Biochemist: The target is the cell division protein BolA from Gammaproteobacteria: METNQVETLLKDALSLDEIIVKANGSHYEVIAVGTCFDGLRRLKREQLIYGPLMDTIKDGTIHAVSIRAFTPDEWQKERKFILPQ

The starting binder is a nanobody, numbered sequentially along its chain: QVQLQESGGGLVQAGGSLRLTCALSERTSGLINLGWFRQPPGKEREFVASLNPLLDITHYTDSVKGRFTISRDNAENTLYLQMNSLKTEDTAVYYCAAGHSYVRDDAELYDYWGQGTQVTVSS

Computed backbone of the complex, before any changes:
């Protein structure tokens, strides 16, 4: 599954300011930034991201998903530690 | 810190049953992926089964489908592996594992591991 297809699924389902998807085979890393995460604990944020991906997880297209979900304020603080410089 | 402790291993005749238990520490409420792996004698560790309680998804390696069942007791923070119709090739050290992300079967992506419990199936 192409990374832009994953990005489209998440953008269509969530109001995101930014999304970064990387893939290595069937293993995906998702960084999502949006106000939709404000006030939510990590587990609830992950539930929002897993929801749109559920069919592709269940059919075996996605074997692993690493999720990092930030509010815009959190992302401003963490961006430099996560992205390539 | 997450700590995992397996128990319930032992010697059993082929065709028999055994239930493995993995006790998880009180701080495992945020864990979203649980699994069982095994290491047969002289072989690499291999995937057996996984459970994602958040997504309500289970996976089994083909050789154990229909014979093994992974389950969880939320109240006791405990993971189980029910092993029925055991075969000699099921002989291995069994490990429970846990992680913070969805992982189907890749051992390198599980964050926490138990010490292992020996299962020996005699013919």
């Amino acid at each position: 599954m192409e990374t832009n297809q994953v990005e489209t699924l998440l953008k269509d389902a969530l109001s995101l300011d930014e999304i970064i998807v990387k893939a290595n085979g069937s293993h995906y890393e998702v960084i999502a930034v949006g106000t939709c995460f404000d006030g939510l604990r990590r587990l609830k944020r992950e539930q929002l991201i897993y929801g749109p991906l559920m069919d592709t997880i269940k059919d075996g297209t996605i074997h692993a998903v690493s999720i990092r979900a930030f509010t815009p304020d959190e992302w401003q603080k963490e961006r430099k530690f996560i992205l390539p410089q | 810190q997450v700590q995992l402790q397996e128990s319930g291993g032992g010697l059993v005749q082929a065709g028999g049953s055994l239930r493995l238990t993995c006790a998880l520490s009180e701080r495992t409420s945020g864990l979203i992926n649980l699994g069982w792996f095994r290491q047969p004698p002289g072989k690499e560790r291999e995937f057996v089964a996984s459970l994602n309680p958040l997504l309500d998804i289970t996976h089994y390696t083909d050789s154990v489908k229909g014979r093994f069942t992974i389950s969880r007791d939320n109240a006791e923070n405990t993971l189980y592996l029910q092993m029925n119709s055991l075969k000699t090739e099921d002989t291995a050290v069994y490990y429970c594992a846990a992680g913070h992300s969805y992982v189907r079967d890749d051992a390198e992506l599980y964050d926490y591991w138990g010490q292992g419990t020996q299962v020996t199936v005699s013919s």

How does it sit?

Structural biologist: These structures and binding effects are all a model's plausible guesses, with nothing measured. Binder Ile32 in CDR1 and Leu54, Leu55 and Ile57 in CDR2 lie against a helical face around target Tyr50. In CDR3, Tyr102 and Arg104 pair backbones with target Val65 and His63, while Asp106 and Leu109 touch target His27.

Biochemist: What does the first trial, I57G in CDR2, do?

Structural biologist: It is predicted to weaken binding greatly. Binder Ile57 rests against target Lys58, and with glycine the model finds no convincing pose. Losing the side chain probably removes nonpolar contact and loosens the loop. The starting design remains the baseline, the best so far, on which each trial builds.

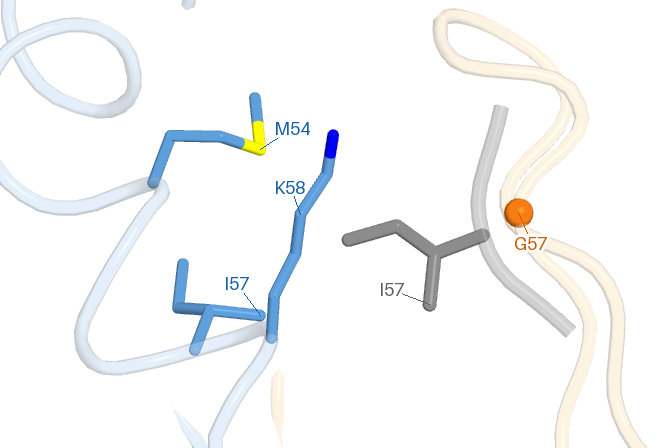
I57G near target Met54, Ile57 and Lys58, overlaid on the earlier pose, with the old side chain gray, the new orange and the target blue. Each close-up shows one of several predicted models, with close polar atoms joined by dashes; the text counts only contacts that most of the models share.

Biochemist: And L54R, in the same loop?

Structural biologist: That is predicted to be strongly deleterious. The leucine lies against target Leu43, Gln47 and Tyr50, whereas the arginine variant cannot be placed reliably. A long, charged side chain may suit this largely nonpolar contact poorly.

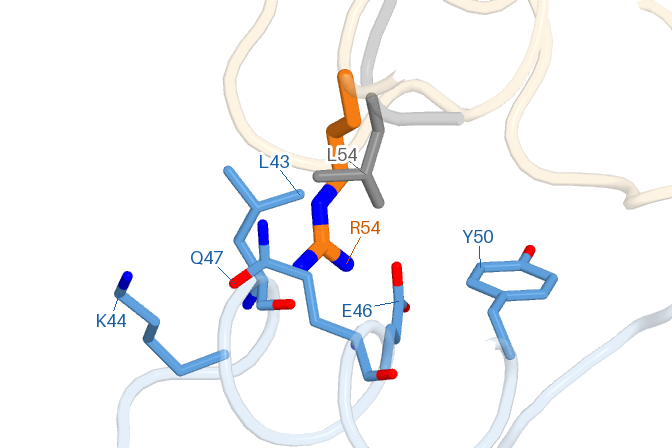
L54R overlaid on the earlier pose, near target Leu43, Gln47 and Tyr50.

Biochemist: What about L55I in CDR2 with Y102L in CDR3?

Structural biologist: The pair is expected to give a much weaker binder, with no dependable pose. Binder Leu55 normally meets target Tyr50, Met54 and Ile57, and binder Tyr102 spans target Tyr50, Ile57, His63 and Ala64. Both replacements are hydrophobic, suggesting shape matters, but this trial cannot separate them.

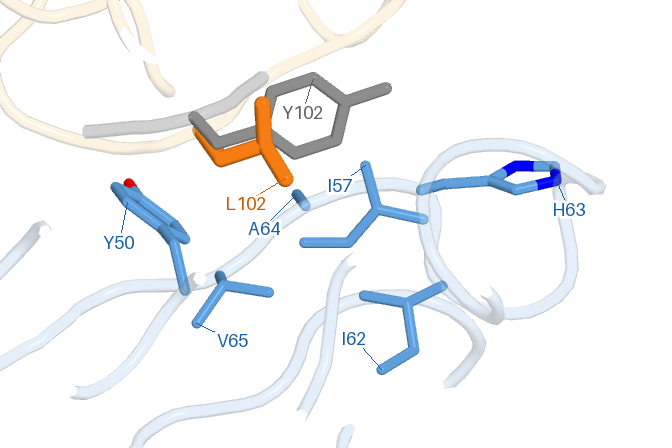
Y102L among target Tyr50, Ile57, His63 and Val65.

Biochemist: Suppose the mutation is L55R alone?

Structural biologist: Binding is predicted to weaken sharply, and the pose becomes uncertain. Arginine would bring a charge into the greasy patch of target Tyr50, Met54 and Ile57, where shedding its water is probably costly.

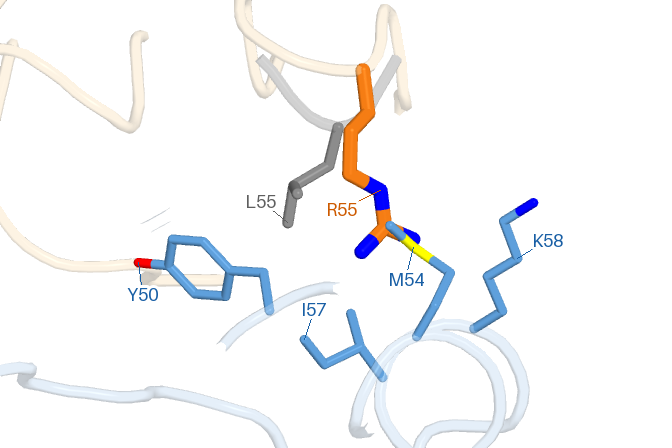
L55R overlaid on the earlier pose, near target Tyr50, Met54 and Ile57.

Biochemist: How does L109P in CDR3 fare?

Structural biologist: It is predicted to be highly deleterious. The leucine leans on target His27, and no trustworthy complex emerges with proline. Its short ring may miss the histidine or distort the loop.

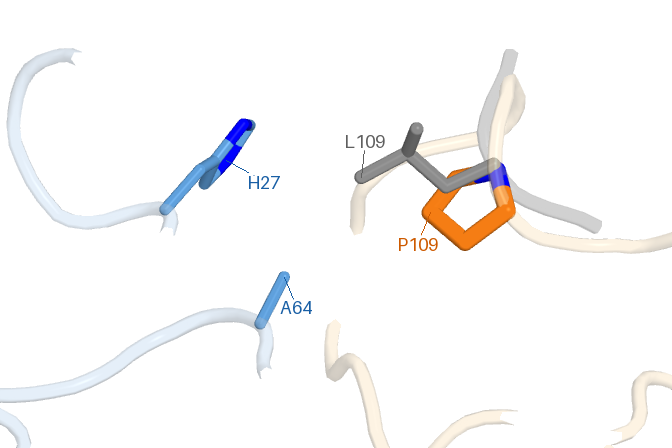
L109P overlaid on the earlier pose, near target His27 and Ala64.

Biochemist: What happens with N52F in CDR2?

Structural biologist: It is predicted to strengthen binding greatly. The asparagine has no consistent target contact, but phenylalanine settles against target Tyr50. Burying more nonpolar surface there presumably outweighs the contact that binder His100 loses with target Arg42. This becomes the baseline.

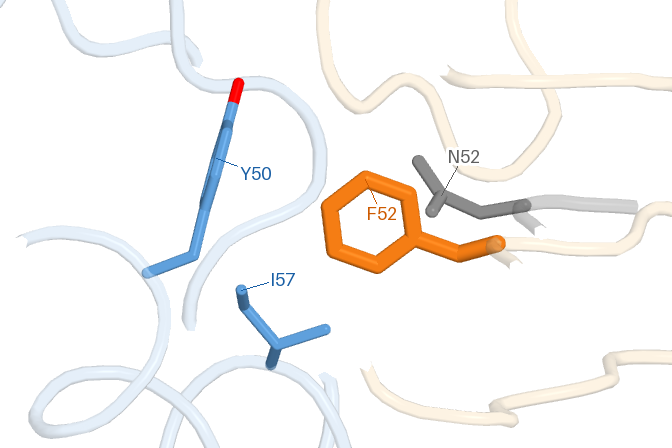
N52F beside target Tyr50 and Ile57.

Biochemist: And R104F in CDR3?

Structural biologist: A far weaker binder is expected. Arginine lies along target His63, pairing backbones and making a further hydrogen bond, while phenylalanine leaves the docking unresolved. A rigid ring may fit poorly where a flexible, positively charged chain sits.

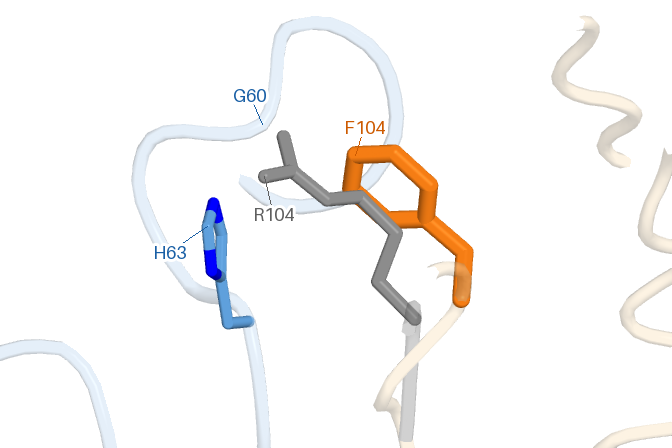
R104F near target Gly60 and His63.

Biochemist: What does I32P do in CDR1?

Structural biologist: It is predicted to weaken binding. Isoleucine touches target Tyr50 and proline makes no lasting contact, so the likely cost is a gap in the packing around that ring.

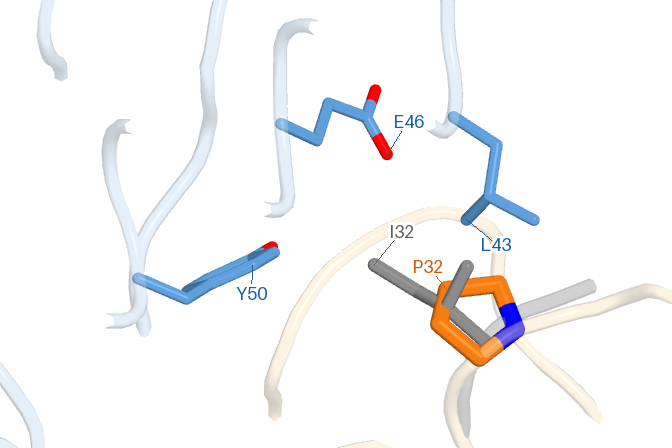
I32P near target Leu43, Glu46 and Tyr50.

Biochemist: How about S29R in CDR1 together with R104K?

Structural biologist: Together they are predicted to be beneficial, and both enter the baseline. Binder residue 29 has no persistent target contact either way. Lys104 keeps the backbone pairing and packing with target His63 but drops the extra hydrogen bond. Elsewhere, binder Phe52 reaches target Ile57, and binder His59 bonds to that residue's backbone and touches target Lys58. Neither mutation can be credited alone.

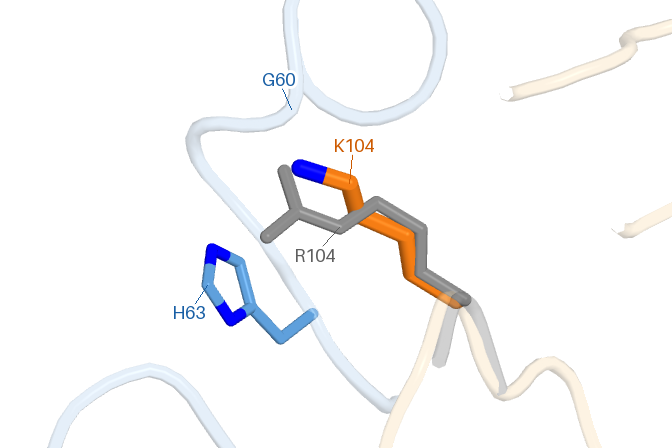
R104K near target Gly60 and His63.

Biochemist: What about D106S in CDR3?

Structural biologist: That is predicted to be neutral. Serine replaces the aspartate's packing on target His27 with a hydrogen bond. Binder Asp105 also bonds to target His63, and binder Leu54 regains a contact with target Gln47. The negative charge seems dispensable, but the baseline stays unchanged.

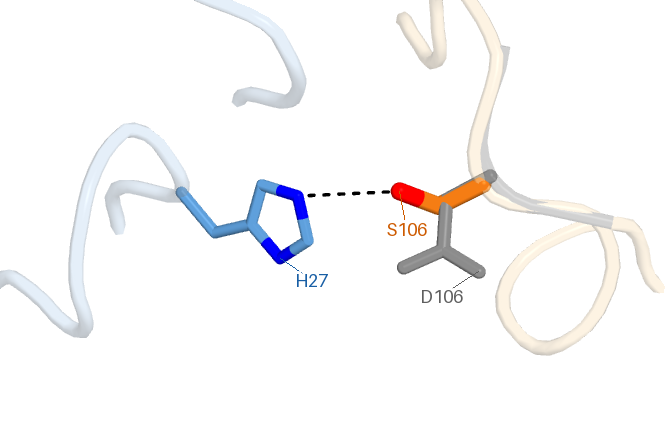
D106S beside target His27.

Biochemist: And L109Y, further along that loop?

Structural biologist: It is predicted to weaken binding substantially. Tyrosine still touches target His27, but binder Asp106 no longer does. The larger ring may disturb the loop, though the contacts hardly explain so large an effect.

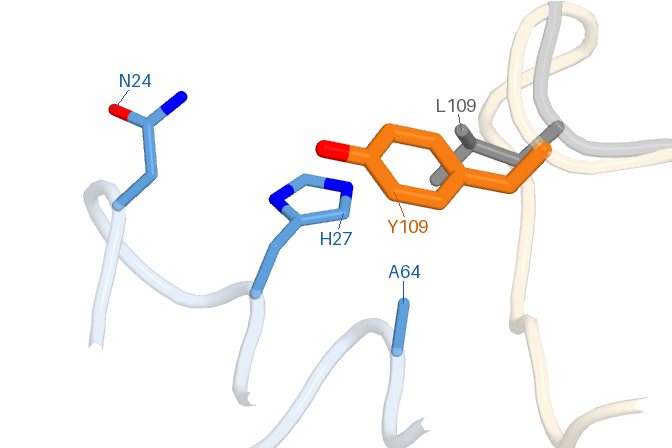
L109Y near target Asn24, His27 and Ala64.

Biochemist: What comes of F52I with S101V in CDR3?

Structural biologist: This variant is expected to be a much weaker binder, and it lacks a credible pose. In the baseline, Phe52 covers target Tyr50 and Ile57, and Ser101 touches target Ser66. Isoleucine may not reach as far as the ring, or valine may crowd the target's strand; either could be responsible.

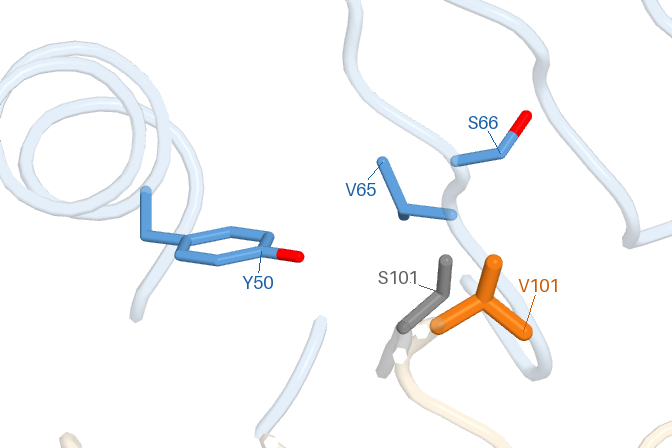
S101V near target Tyr50, Val65 and Ser66.

Biochemist: How does L54Y compare?

Structural biologist: It is predicted to be deleterious. Tyrosine keeps the leucine's contact with target Tyr50, and both touches target Gln47 and bonds to its backbone. However, binder Ser101 loses target Ser66. Perhaps the bulkier residue shifts the nanobody, so an added hydrogen bond need not help.

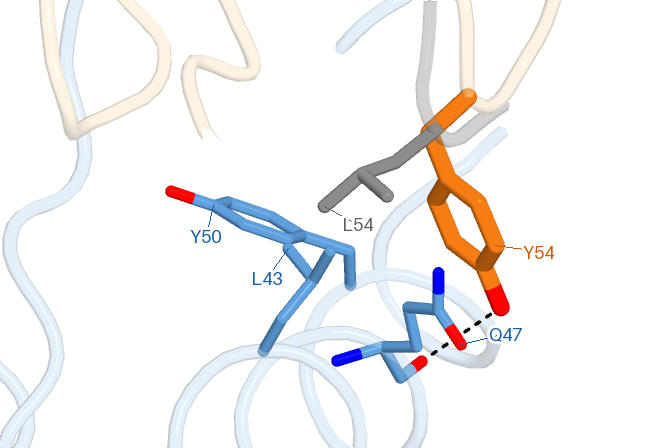
L54Y beside target Leu43, Gln47 and Tyr50.

Biochemist: What about K104L and D105L together in CDR3?

Structural biologist: They are predicted to weaken binding severely, leaving no reliable pose. Binder Lys104 pairs with target His63, which binder Asp105 only grazes. Two leucines may suit this polar stretch badly, though their effects cannot be separated.

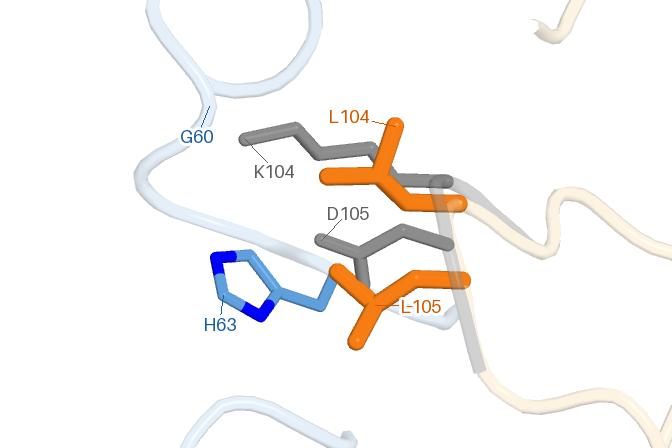
K104L and D105L near target Gly60 and His63.

Biochemist: And D105R by itself?

Structural biologist: It is predicted to be very deleterious. The faint contact with target His63 disappears, and binder His59 loses its hold on target Ile57 and Lys58. Since the aspartate contributes so little contact, the charge reversal may act indirectly, through loop shape.

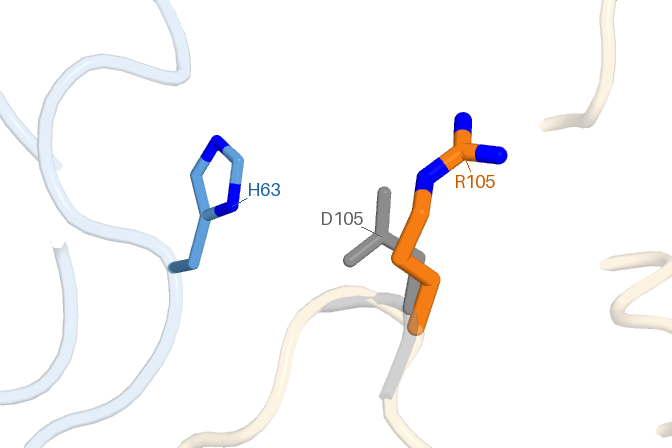
D105R near target His63.

Biochemist: What does D106Y do?

Structural biologist: Binding is predicted to stay about the same. Tyrosine keeps target His27, adds Ser26, His63 and Ala64, and bonds to the Ser26 backbone. Binder Tyr102 gains target Ile62 and binder Leu54 gains target Gln47, while binder Ser101 loses target Ser66. The position appears tolerant, but the wider footprint brings no predicted advantage, so Asp106 stays.

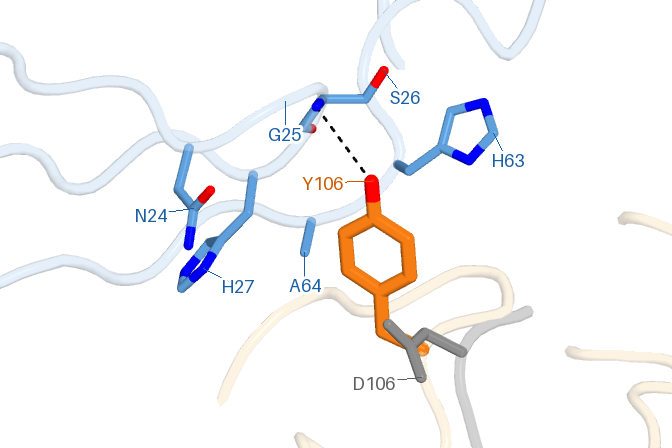
D106Y among target Ser26, His27, His63 and Ala64.

Biochemist: How about R29Q with I57P?

Structural biologist: A considerably weaker binder is expected. Binder residue 29 still makes no regular contact. Proline keeps target Lys58 but loses target Ile57, and binder His59 slips off Lys58, although binder Leu54 gains target Gln47. Given the glycine result, the proline is a plausible cause, but R29Q could contribute.

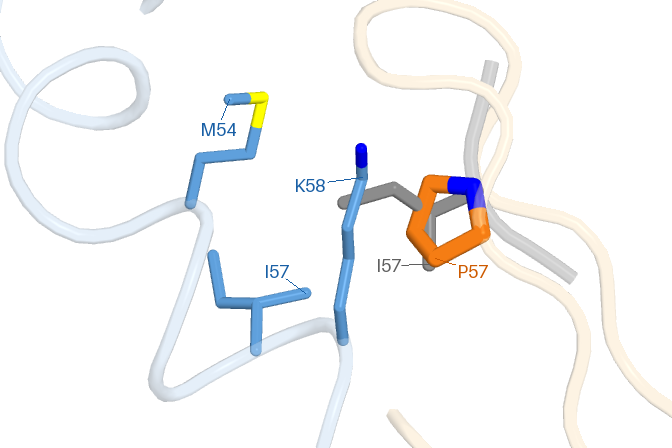
I57P near target Met54, Ile57 and Lys58.

Biochemist: And P53W in CDR2?

Structural biologist: It is predicted to strengthen binding, and it joins the baseline. Neither proline nor tryptophan holds a contact with the target. However, binder Leu54 picks up target Gln47, and binder Tyr102 meets target Ile62 and bonds to its backbone. The loop may settle differently, but those contacts also appear with the neutral D106Y, so they are an incomplete explanation.

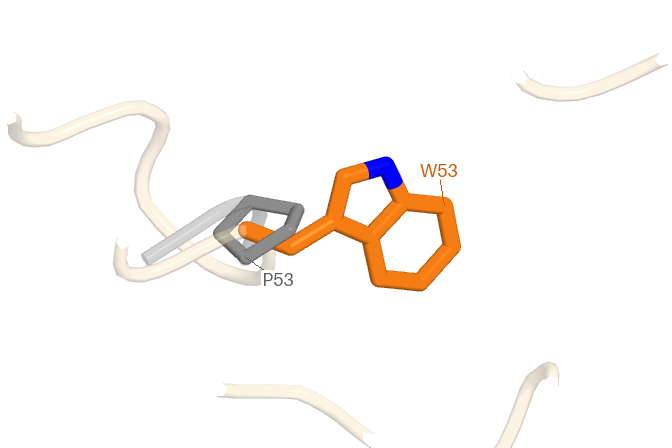
P53W, with no target residue close enough to be drawn.

Biochemist: What does Y102L do on its own?

Structural biologist: It is predicted to weaken binding greatly. Leucine preserves the backbone hydrogen bonds to target Tyr50 and Val65 and much of the packing. It loses target His63 and Ile62, including the bond to the Ile62 backbone, and binder Asp106 leaves target His27. Tyrosine's reach and hydroxyl probably both matter.

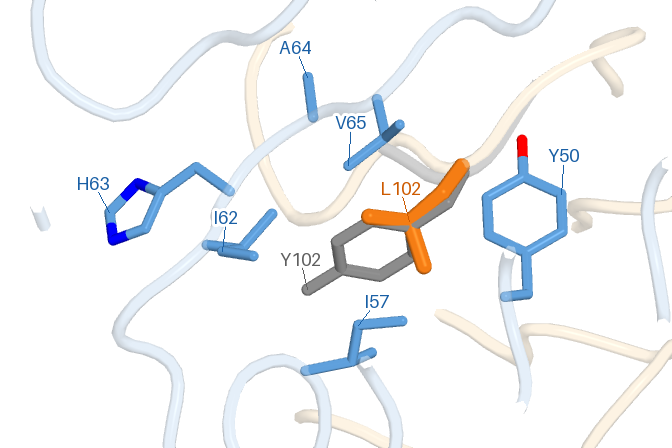
Y102L among target Tyr50, Ile62, His63 and Val65.

Biochemist: Which design comes out best overall?

Structural biologist: The one carrying S29R, N52F, P53W and R104K. It is expected to be a far stronger binder than the start, with a confidently modelled interface: QVQLQESGGGLVQAGGSLRLTCALSERTRGLINLGWFRQPPGKEREFVASLFWLLDITHYTDSVKGRFTISRDNAENTLYLQMNSLKTEDTAVYYCAAGHSYVKDDAELYDYWGQGTQVTVSS

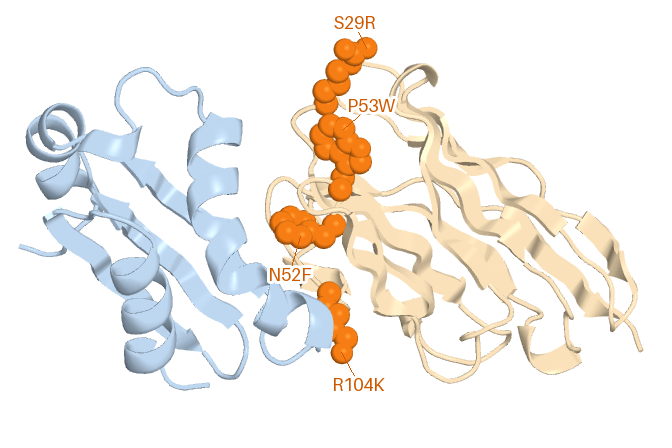
The final complex, with the target pale blue, the binder pale orange and side chains that differ from the start as orange spheres.

Biochemist: So what does this target want from a binder?

Structural biologist: The predictions favor a nonpolar cover over target Tyr50, Met54 and Ile57, made of binder Ile32, an aromatic Phe52, Leu54, Leu55 and Ile57. Tryptophan at binder position 53 seems to help indirectly. In CDR3 they favor Tyr102, which bridges the helical face and the strand at target Val65, a flexible basic residue at 104 against target His63, and Leu109 against target His27. Asp105 is best retained, while position 106 accepts small or large side chains.

They argue against arginine at binder positions 54, 55 and 105, glycine at 57, proline at 32 or 109, leucine at 102, and aromatic rings at 54, 104 or 109. Extra contacts alone do not guarantee stronger predicted binding.